# Substitutions in a minibinder against a DUF4325 domain-containing protein

The target is a DUF4325 domain-containing protein from Gammaproteobacteria.

Target sequence: MSNHMFDLKVTDFTKYPGPRYKVLGPNSGEEFREQYLIDALKSNSEVSVNLDGVLGYGSSFLEEIFGGIVRAMPTHPASMHPSGDKIIKYDFITLDMINFIKNNLVSNDDPSVIKEINSYITRQIKELGGN

Starting binder sequence: GSGLGYAFLDENGKVIMKLSRSGSLIKAQFFDPDGVLFDTQRIPSKNLKEWLKEKLKVLKIDESSVDIDETVKNVKEAPDDESGIKYKFVLVKQ

In silico complex, binder last:
Amino acid sequence: MSNHMFDLKVTDFTKYPGPRYKVLGPNSGEEFREQYLIDALKSNSEVSVNLDGVLGYGSSFLEEIFGGIVRAMPTHPASMHPSGDKIIKYDFITLDMINFIKNNLVSNDDPSVIKEINSYITRQIKELGGN
Amino acid sequence: GSGLGYAFLDENGKVIMKLSRSGSLIKAQFFDPDGVLFDTQRIPSKNLKEWLKEKLKVLKIDESSVDIDETVKNVKEAPDDESGIKYKFVLVKQ
């Protein structure tokens, strides 16, 4: 397996990002994280998420993907979603992988979404430090 | 600008969604039955018409109860929502 960057496009999942969780409706952030982002990370340590080509993003969609992927680290203290469902943990997710995602987002359509996503990731990374 | 933000009301008079202009983006805010904001979406202005058609479908709003072209035009022409925007209230049919 080569050690080069994997290009993951949100538009390959949907042009119309939906709600936070699968139970709330189609094209959810949870669905993208679990079925696309996790799959990419299983085979690639370096993933670049491309956000271009969709109609628009919701904060809950983005936070569930990018905050959610940090919460999926086994060392993250969160164990339950607000709904009461367990957070699935993945032993292969490392902080280096998370930082690569953070630093290699592509969003030419709306560069401000990068700052928003970075804030979600950074907030959750701080929870790893146990402050 | 001469446009307005839009607030979409259900049959009980409760706001379910607001649209306003925020720079080159349109901001959509969604409210639960208790009036609590639970999601904000940002839509490039060029995508607003297509996005709105899909969102009405997802919200199960009868498209005939909304003048989509008028809504899109007026929201795009609205003052930036930082400046104390006024809203047109639209009663929708679900």
């Amino acid at each position: 397996m080569s050690n080069h960057m994997f290009d993951l496009k949100v538009t390959d999942f949907t042009k119309y990002p939906g709600p936070r969780y699968k139970v709330l409706g189609p094209n959810s952030g949870e669905e993208f994280r679990e079925q696309y982002l996790i799959d990419a990370l299983k085979s690639n340590s370096e993933v670049s998420v491309n956000l271009d080509g969709v109609l628009g993003y919701g904060s809950s969609f983005l936070e569930e993907i990018f905050g959610g992927i940090v919460r999926a680290m086994p060392t993250h203290p969160a164990s339950m979603h607000p709904s009461g469902d367990k957070i699935i943990k993945y032993d292969f997710i490392t902080l280096d992988m998370i930082n690569f995602i953070k630093n290699n987002l592509v969003s030419n359509d709306d560069p401000s979404v990068i700052k928003e996503i970075n804030s979600y990731i950074t907030r959750q990374i701080k929870e790893l430090g146990g402050n | 600008g001469s446009g307005l933000g839009y607030a979409f009301l259900d049959e009980n008079g409760k706001v379910i969604m607001k649209l306003s202009r925020s720079g080159s983006l349109i901001k959509a805010q969604f409210f639960d039955p208790d009036g609590v904001l639970f999601d904000t979406q940002r839509i490039p202005s060029k995508n607003l018409k297509e996005w709105l058609k899909e969102k009405l479908k997802v919200l199960k709003i009868d498209e005939s109860s909304v003048d989509i072209d008028e809504t899109v035009k007026n929201v795009k022409e609205a003052p930036d929502d930082e400046s104390g925007i006024k809203y047109k209230f639209v009663l929708v049919k679900q």

All structures and binding outcomes described here are computed predictions, not measurements.

## Helix 1 and strand 4 of the binder

The first design, V58->K in helix 1, is predicted to bind much worse than the starting binder, which serves as the parent sequence. The valine only grazes target Y16, and the lysine brushes target Y16, P26 and N27 without engaging any of them firmly. Such light contacts do not explain so large a loss.

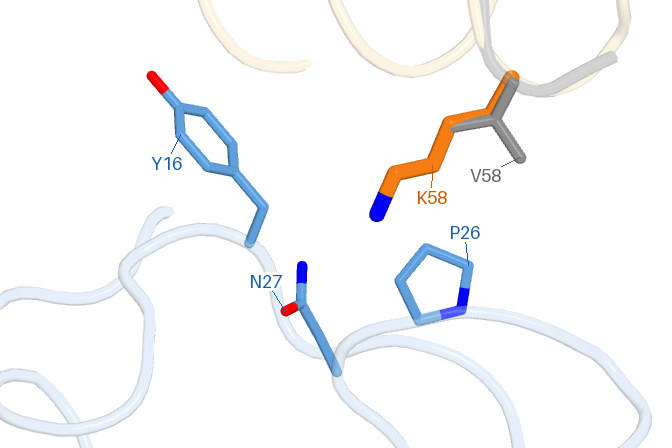
V58->K near target Y16, P26 and N27, with the old side chain in gray, the new one in orange and target residues in blue. The close-ups each come from a single predicted structure, whose polar contacts are dashed; the text counts only contacts that most of the models share.

Combining D39->F and T40->S in strand 4 gives a large predicted loss. In the parent sequence, binder D39 hydrogen-bonds to the backbone and side chain of target S60, while binder T40 pairs backbone to backbone with target S59. The variant cannot be placed reliably on the target. Phenylalanine cannot make the aspartate's side-chain hydrogen bonds, a plausible cause, although the two substitutions are not separated here.

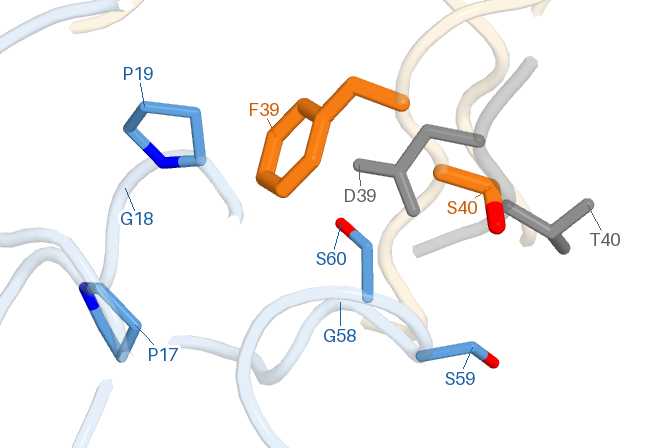
D39->F and T40->S with target P17 to P19 and G58 to S60.

D39->N together with N47->Y is predicted to diminish binding sharply. Binder N47, in helix 1, normally hydrogen-bonds to the backbone of target V54 and L55 and rests against the leucine. No dependable bound structure emerges for this design. Tyrosine may be too bulky to sit so close to the target backbone, and asparagine removes the charge facing target S60, so either change could be responsible.

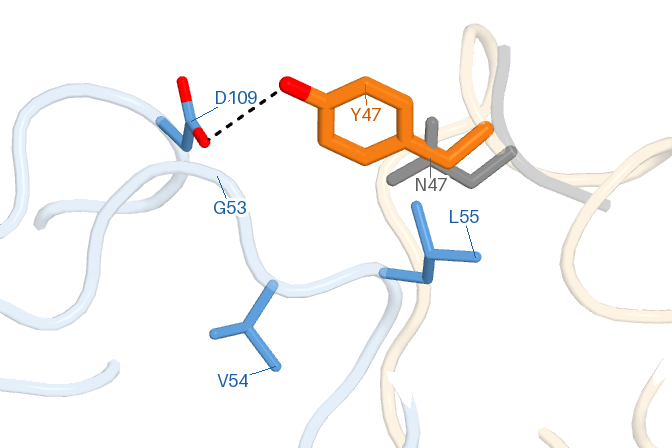
N47->Y with target G53, V54, L55 and D109.

With W51->F alone, the binder is predicted to bind far worse. The helix 1 tryptophan lies against both Y16 and L55 of the target, bridging two loops, whereas the phenylalanine variant has no well-defined binding mode. The smaller ring probably cannot cover the same hydrophobic surface.

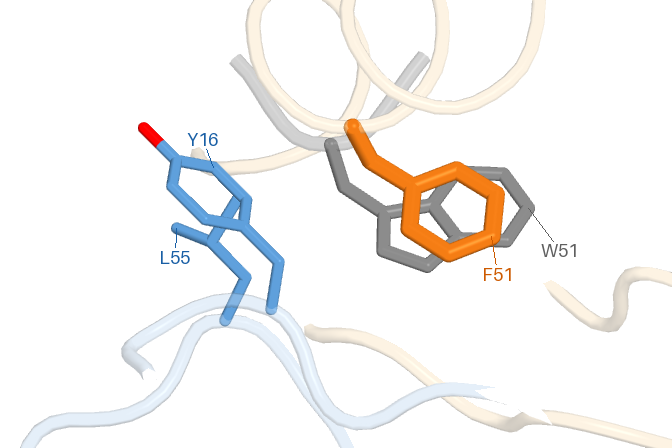
W51->F with target Y16 and L55.

Q41->R in strand 4 brings a large predicted loss. The glutamine fits against target Y57 and G58, and with arginine the binder's placement becomes uncertain. Because glycine has no side chain, this position approaches the target backbone closely, and a long, charged residue may be hard to accommodate.

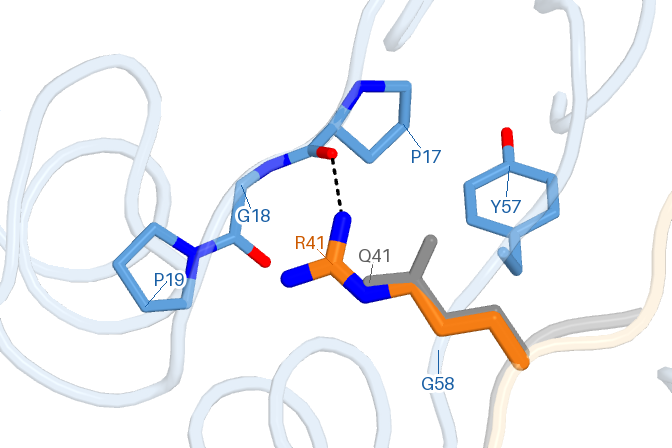
Q41->R with target P17 to P19, Y57 and G58.

## Around target L55 and Y16

The design pairing L25->Y in strand 3 with P44->A in strand 4 is predicted to bind worse. Binder L25 leans on target D110, but the tyrosine finds no lasting contact. Binder P44 skims target L55 and G56, and the alanine skims only the leucine. A salt bridge appears between binder R42 and target D110, evidently without compensating. The cost could come from the lost contact at position 25 or from removing the proline's rigidity.

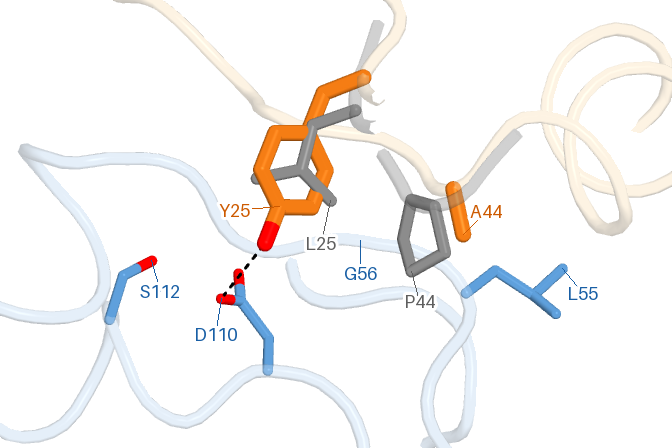
L25->Y and P44->A with target L55, G56, D110 and S112.

E50->M in helix 1 is predicted to diminish binding. Both glutamate and methionine lie against target L55. Methionine might seem the better partner for a leucine, so the result suggests that the glutamate contributes something beyond hydrophobic contact, perhaps its charge.

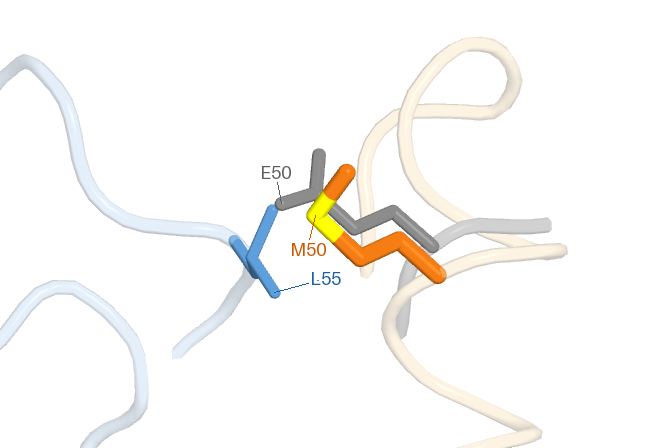
E50->M beside target L55.

E50->D also produces a predicted loss. Aspartate keeps the negative charge and the contact with target L55 but is one methylene shorter. Charge alone therefore seems insufficient, and reach may matter too.

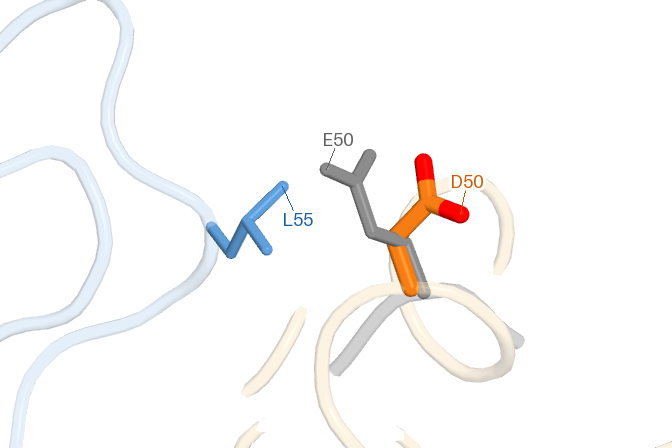
E50->D beside target L55.

K55->T in helix 1 is predicted to boost binding greatly, and this design becomes the parent sequence. The lysine both hydrogen-bonds to target Y16 and lies along it, while the threonine retains only the hydrogen bond. The gain thus comes without an added contact at this position. One interpretation is that a short, neutral side chain makes the bond with less loss of flexibility and without partly burying a charge.

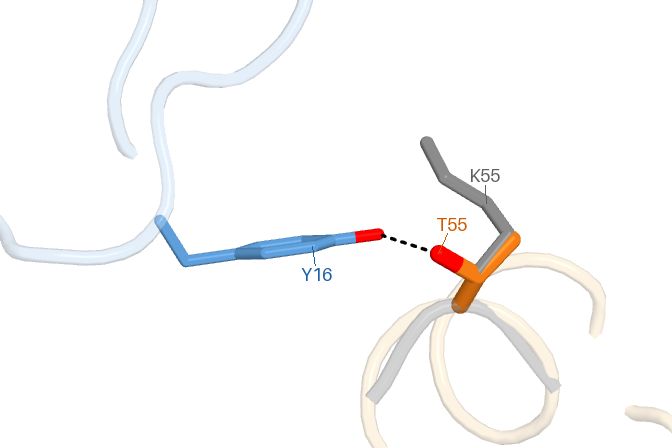
K55->T beside target Y16.

## The strand 4 edge and neighbouring side chains

On the new parent sequence, D39->A gives a large predicted loss. The aspartate's hydrogen bonds to target S60 disappear, and the alanine makes no persistent contact with the target. This substitution isolates position 39 and suggests that removing the aspartate also hurt the earlier paired designs. Target S60 lies near the start of a helix, where a carboxylate is well suited to accept hydrogen bonds from exposed backbone amides.

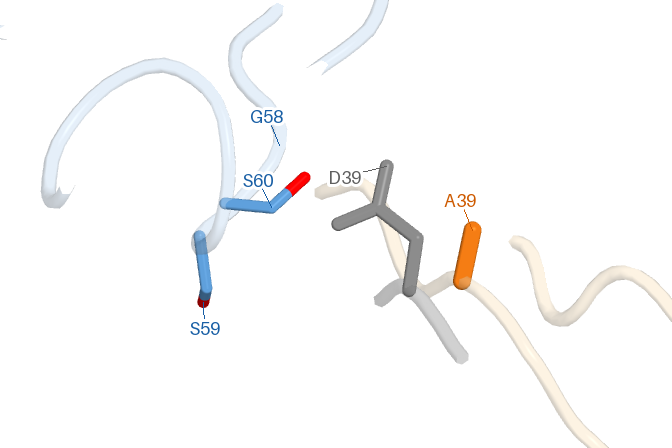
D39->A with target G58, S59 and S60.

The R42->Q design is predicted to bind much worse. In the parent sequence, binder R42 pairs with the backbone of target Y57 and also hydrogen-bonds to target S112. The glutamine variant yields no trustworthy complex. Since glutamine could in principle make the same backbone bond, the loss points to the arginine's length or its positive charge near acidic target D110.

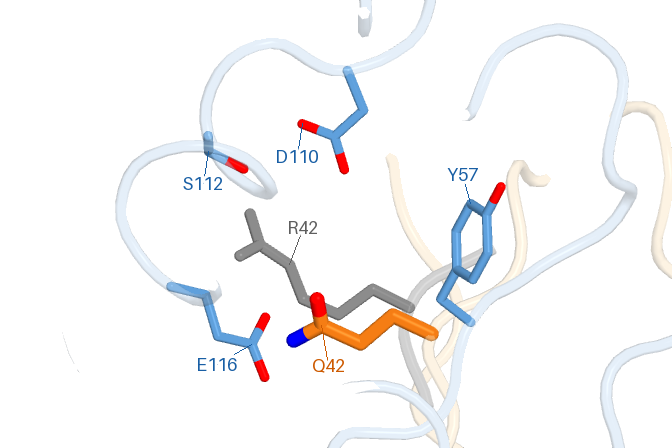
R42->Q with target Y57, D110, S112 and E116.

E50->R is predicted to diminish binding severely. The arginine still touches target L55, as the glutamate does, but binder R42 loses its hydrogen bond to target S112. Reversing the charge may also cause repulsion from nearby target K15, which would fit a preference for a long acidic side chain here.

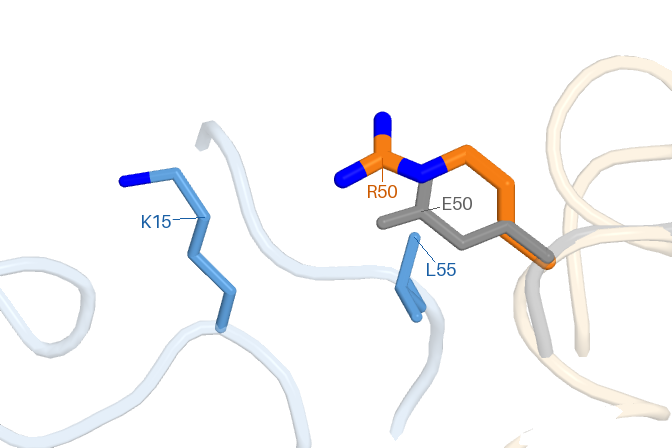
E50->R with target K15 and L55.

A large predicted loss follows from I43->Q combined with E50->A. Binder I43, in strand 4, has only glancing contact with target L55 and G56, and binder E50 rests on the same leucine. The variant's bound arrangement is too uncertain to assign new contacts. Both substitutions remove nonpolar surface near target L55, and the first might also disturb the binder's fold, but their shares are unknown.

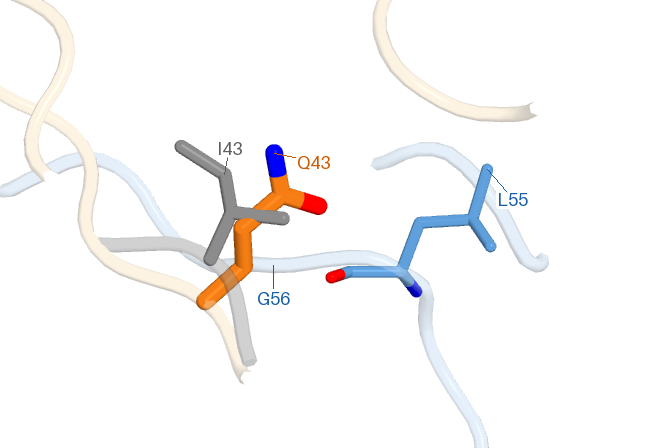
I43->Q with target L55 and G56, shown with the variant overlaid on the pose of the parent sequence.

With E50->T, the binder is predicted to bind worse. Threonine preserves the contact with target L55, so the contacts alone do not account for the result. Like methionine, aspartate and arginine, it lacks glutamate's combination of length and negative charge.

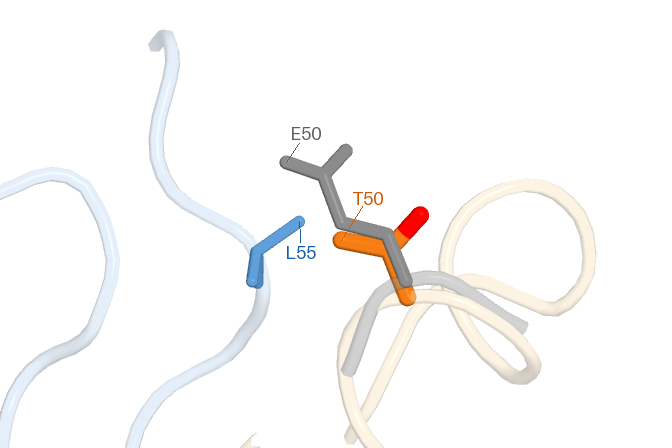
E50->T beside target L55.

L25->F together with Q41->H gives a predicted gain, and both substitutions join K55->T in the parent sequence. Phenylalanine keeps the leucine's contact with target D110, histidine keeps the glutamine's contacts with target Y57 and G58, and binder D39 now also presses against target S60. The flat rings may fit these surfaces more closely. Histidine is shorter than the arginine tried earlier, and phenylalanine lacks tyrosine's hydroxyl, but neither substitution can be credited alone.

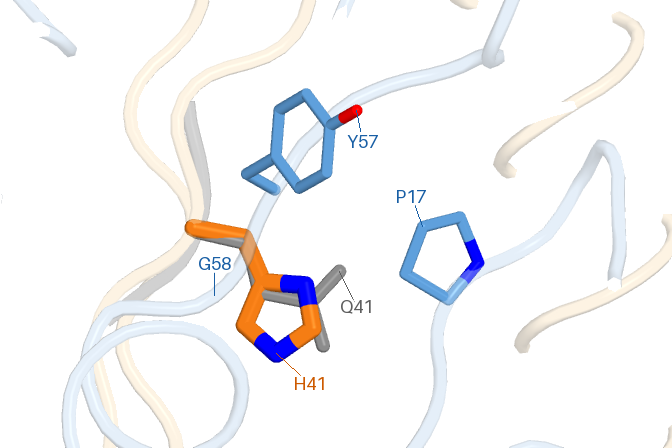
Q41->H with target P17, Y57 and G58.

T40->N leaves predicted binding essentially unchanged and is not carried forward. Both residues make the same backbone hydrogen bond with target S59, which probably explains the tolerance. A salt bridge forms between binder E50 and target K15 without a net benefit.

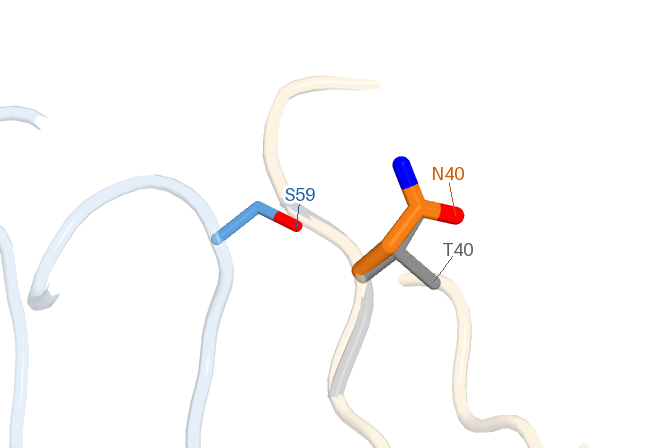
T40->N beside target S59.

## The whole interface

The best design carries L25->F, Q41->H and K55->T. It is predicted to bind far better than the starting binder, and its interface is modelled with confidence.

Final binder sequence: GSGLGYAFLDENGKVIMKLSRSGSFIKAQFFDPDGVLFDTHRIPSKNLKEWLKETLKVLKIDESSVDIDETVKNVKEAPDDESGIKYKFVLVKQ

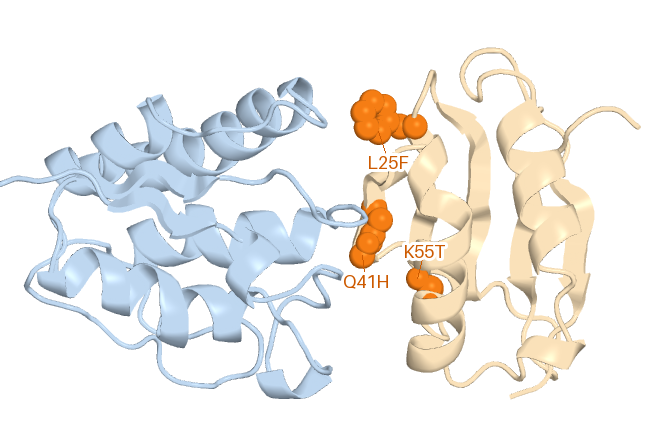
The final complex, with the target in pale blue, the binder in pale orange and the side chains that differ from the start as orange spheres.

The predictions favor a binder strand whose backbone pairs with target S59 and Y57 through positions 40 and 42. Along it, they favor aspartate at 39 to hydrogen-bond with target S59 and S60, and arginine at 42, which in the best design bonds to target S112 and forms a salt bridge with target D110. Binder position 40 accepts threonine or asparagine. Histidine at 41, against target Y57 and G58, and phenylalanine at 25, against target D110, are favored as a pair.

On the binder helix, the favored arrangement has tryptophan at 51 spanning target Y16 and L55, glutamate at 50 beside target L55, and a small, neutral threonine at 55 hydrogen-bonding to target Y16. It retains binder N47 at the backbone of target L55, with binder E54 and V58 against target Y16.

The predictions disfavor removing the carboxylate at binder position 39, exchanging the arginine at 42 for glutamine, shrinking the ring at 51, or replacing the glutamate at 50. They are also strongly against the long, positively charged side chains tried at 41, 50 and 58.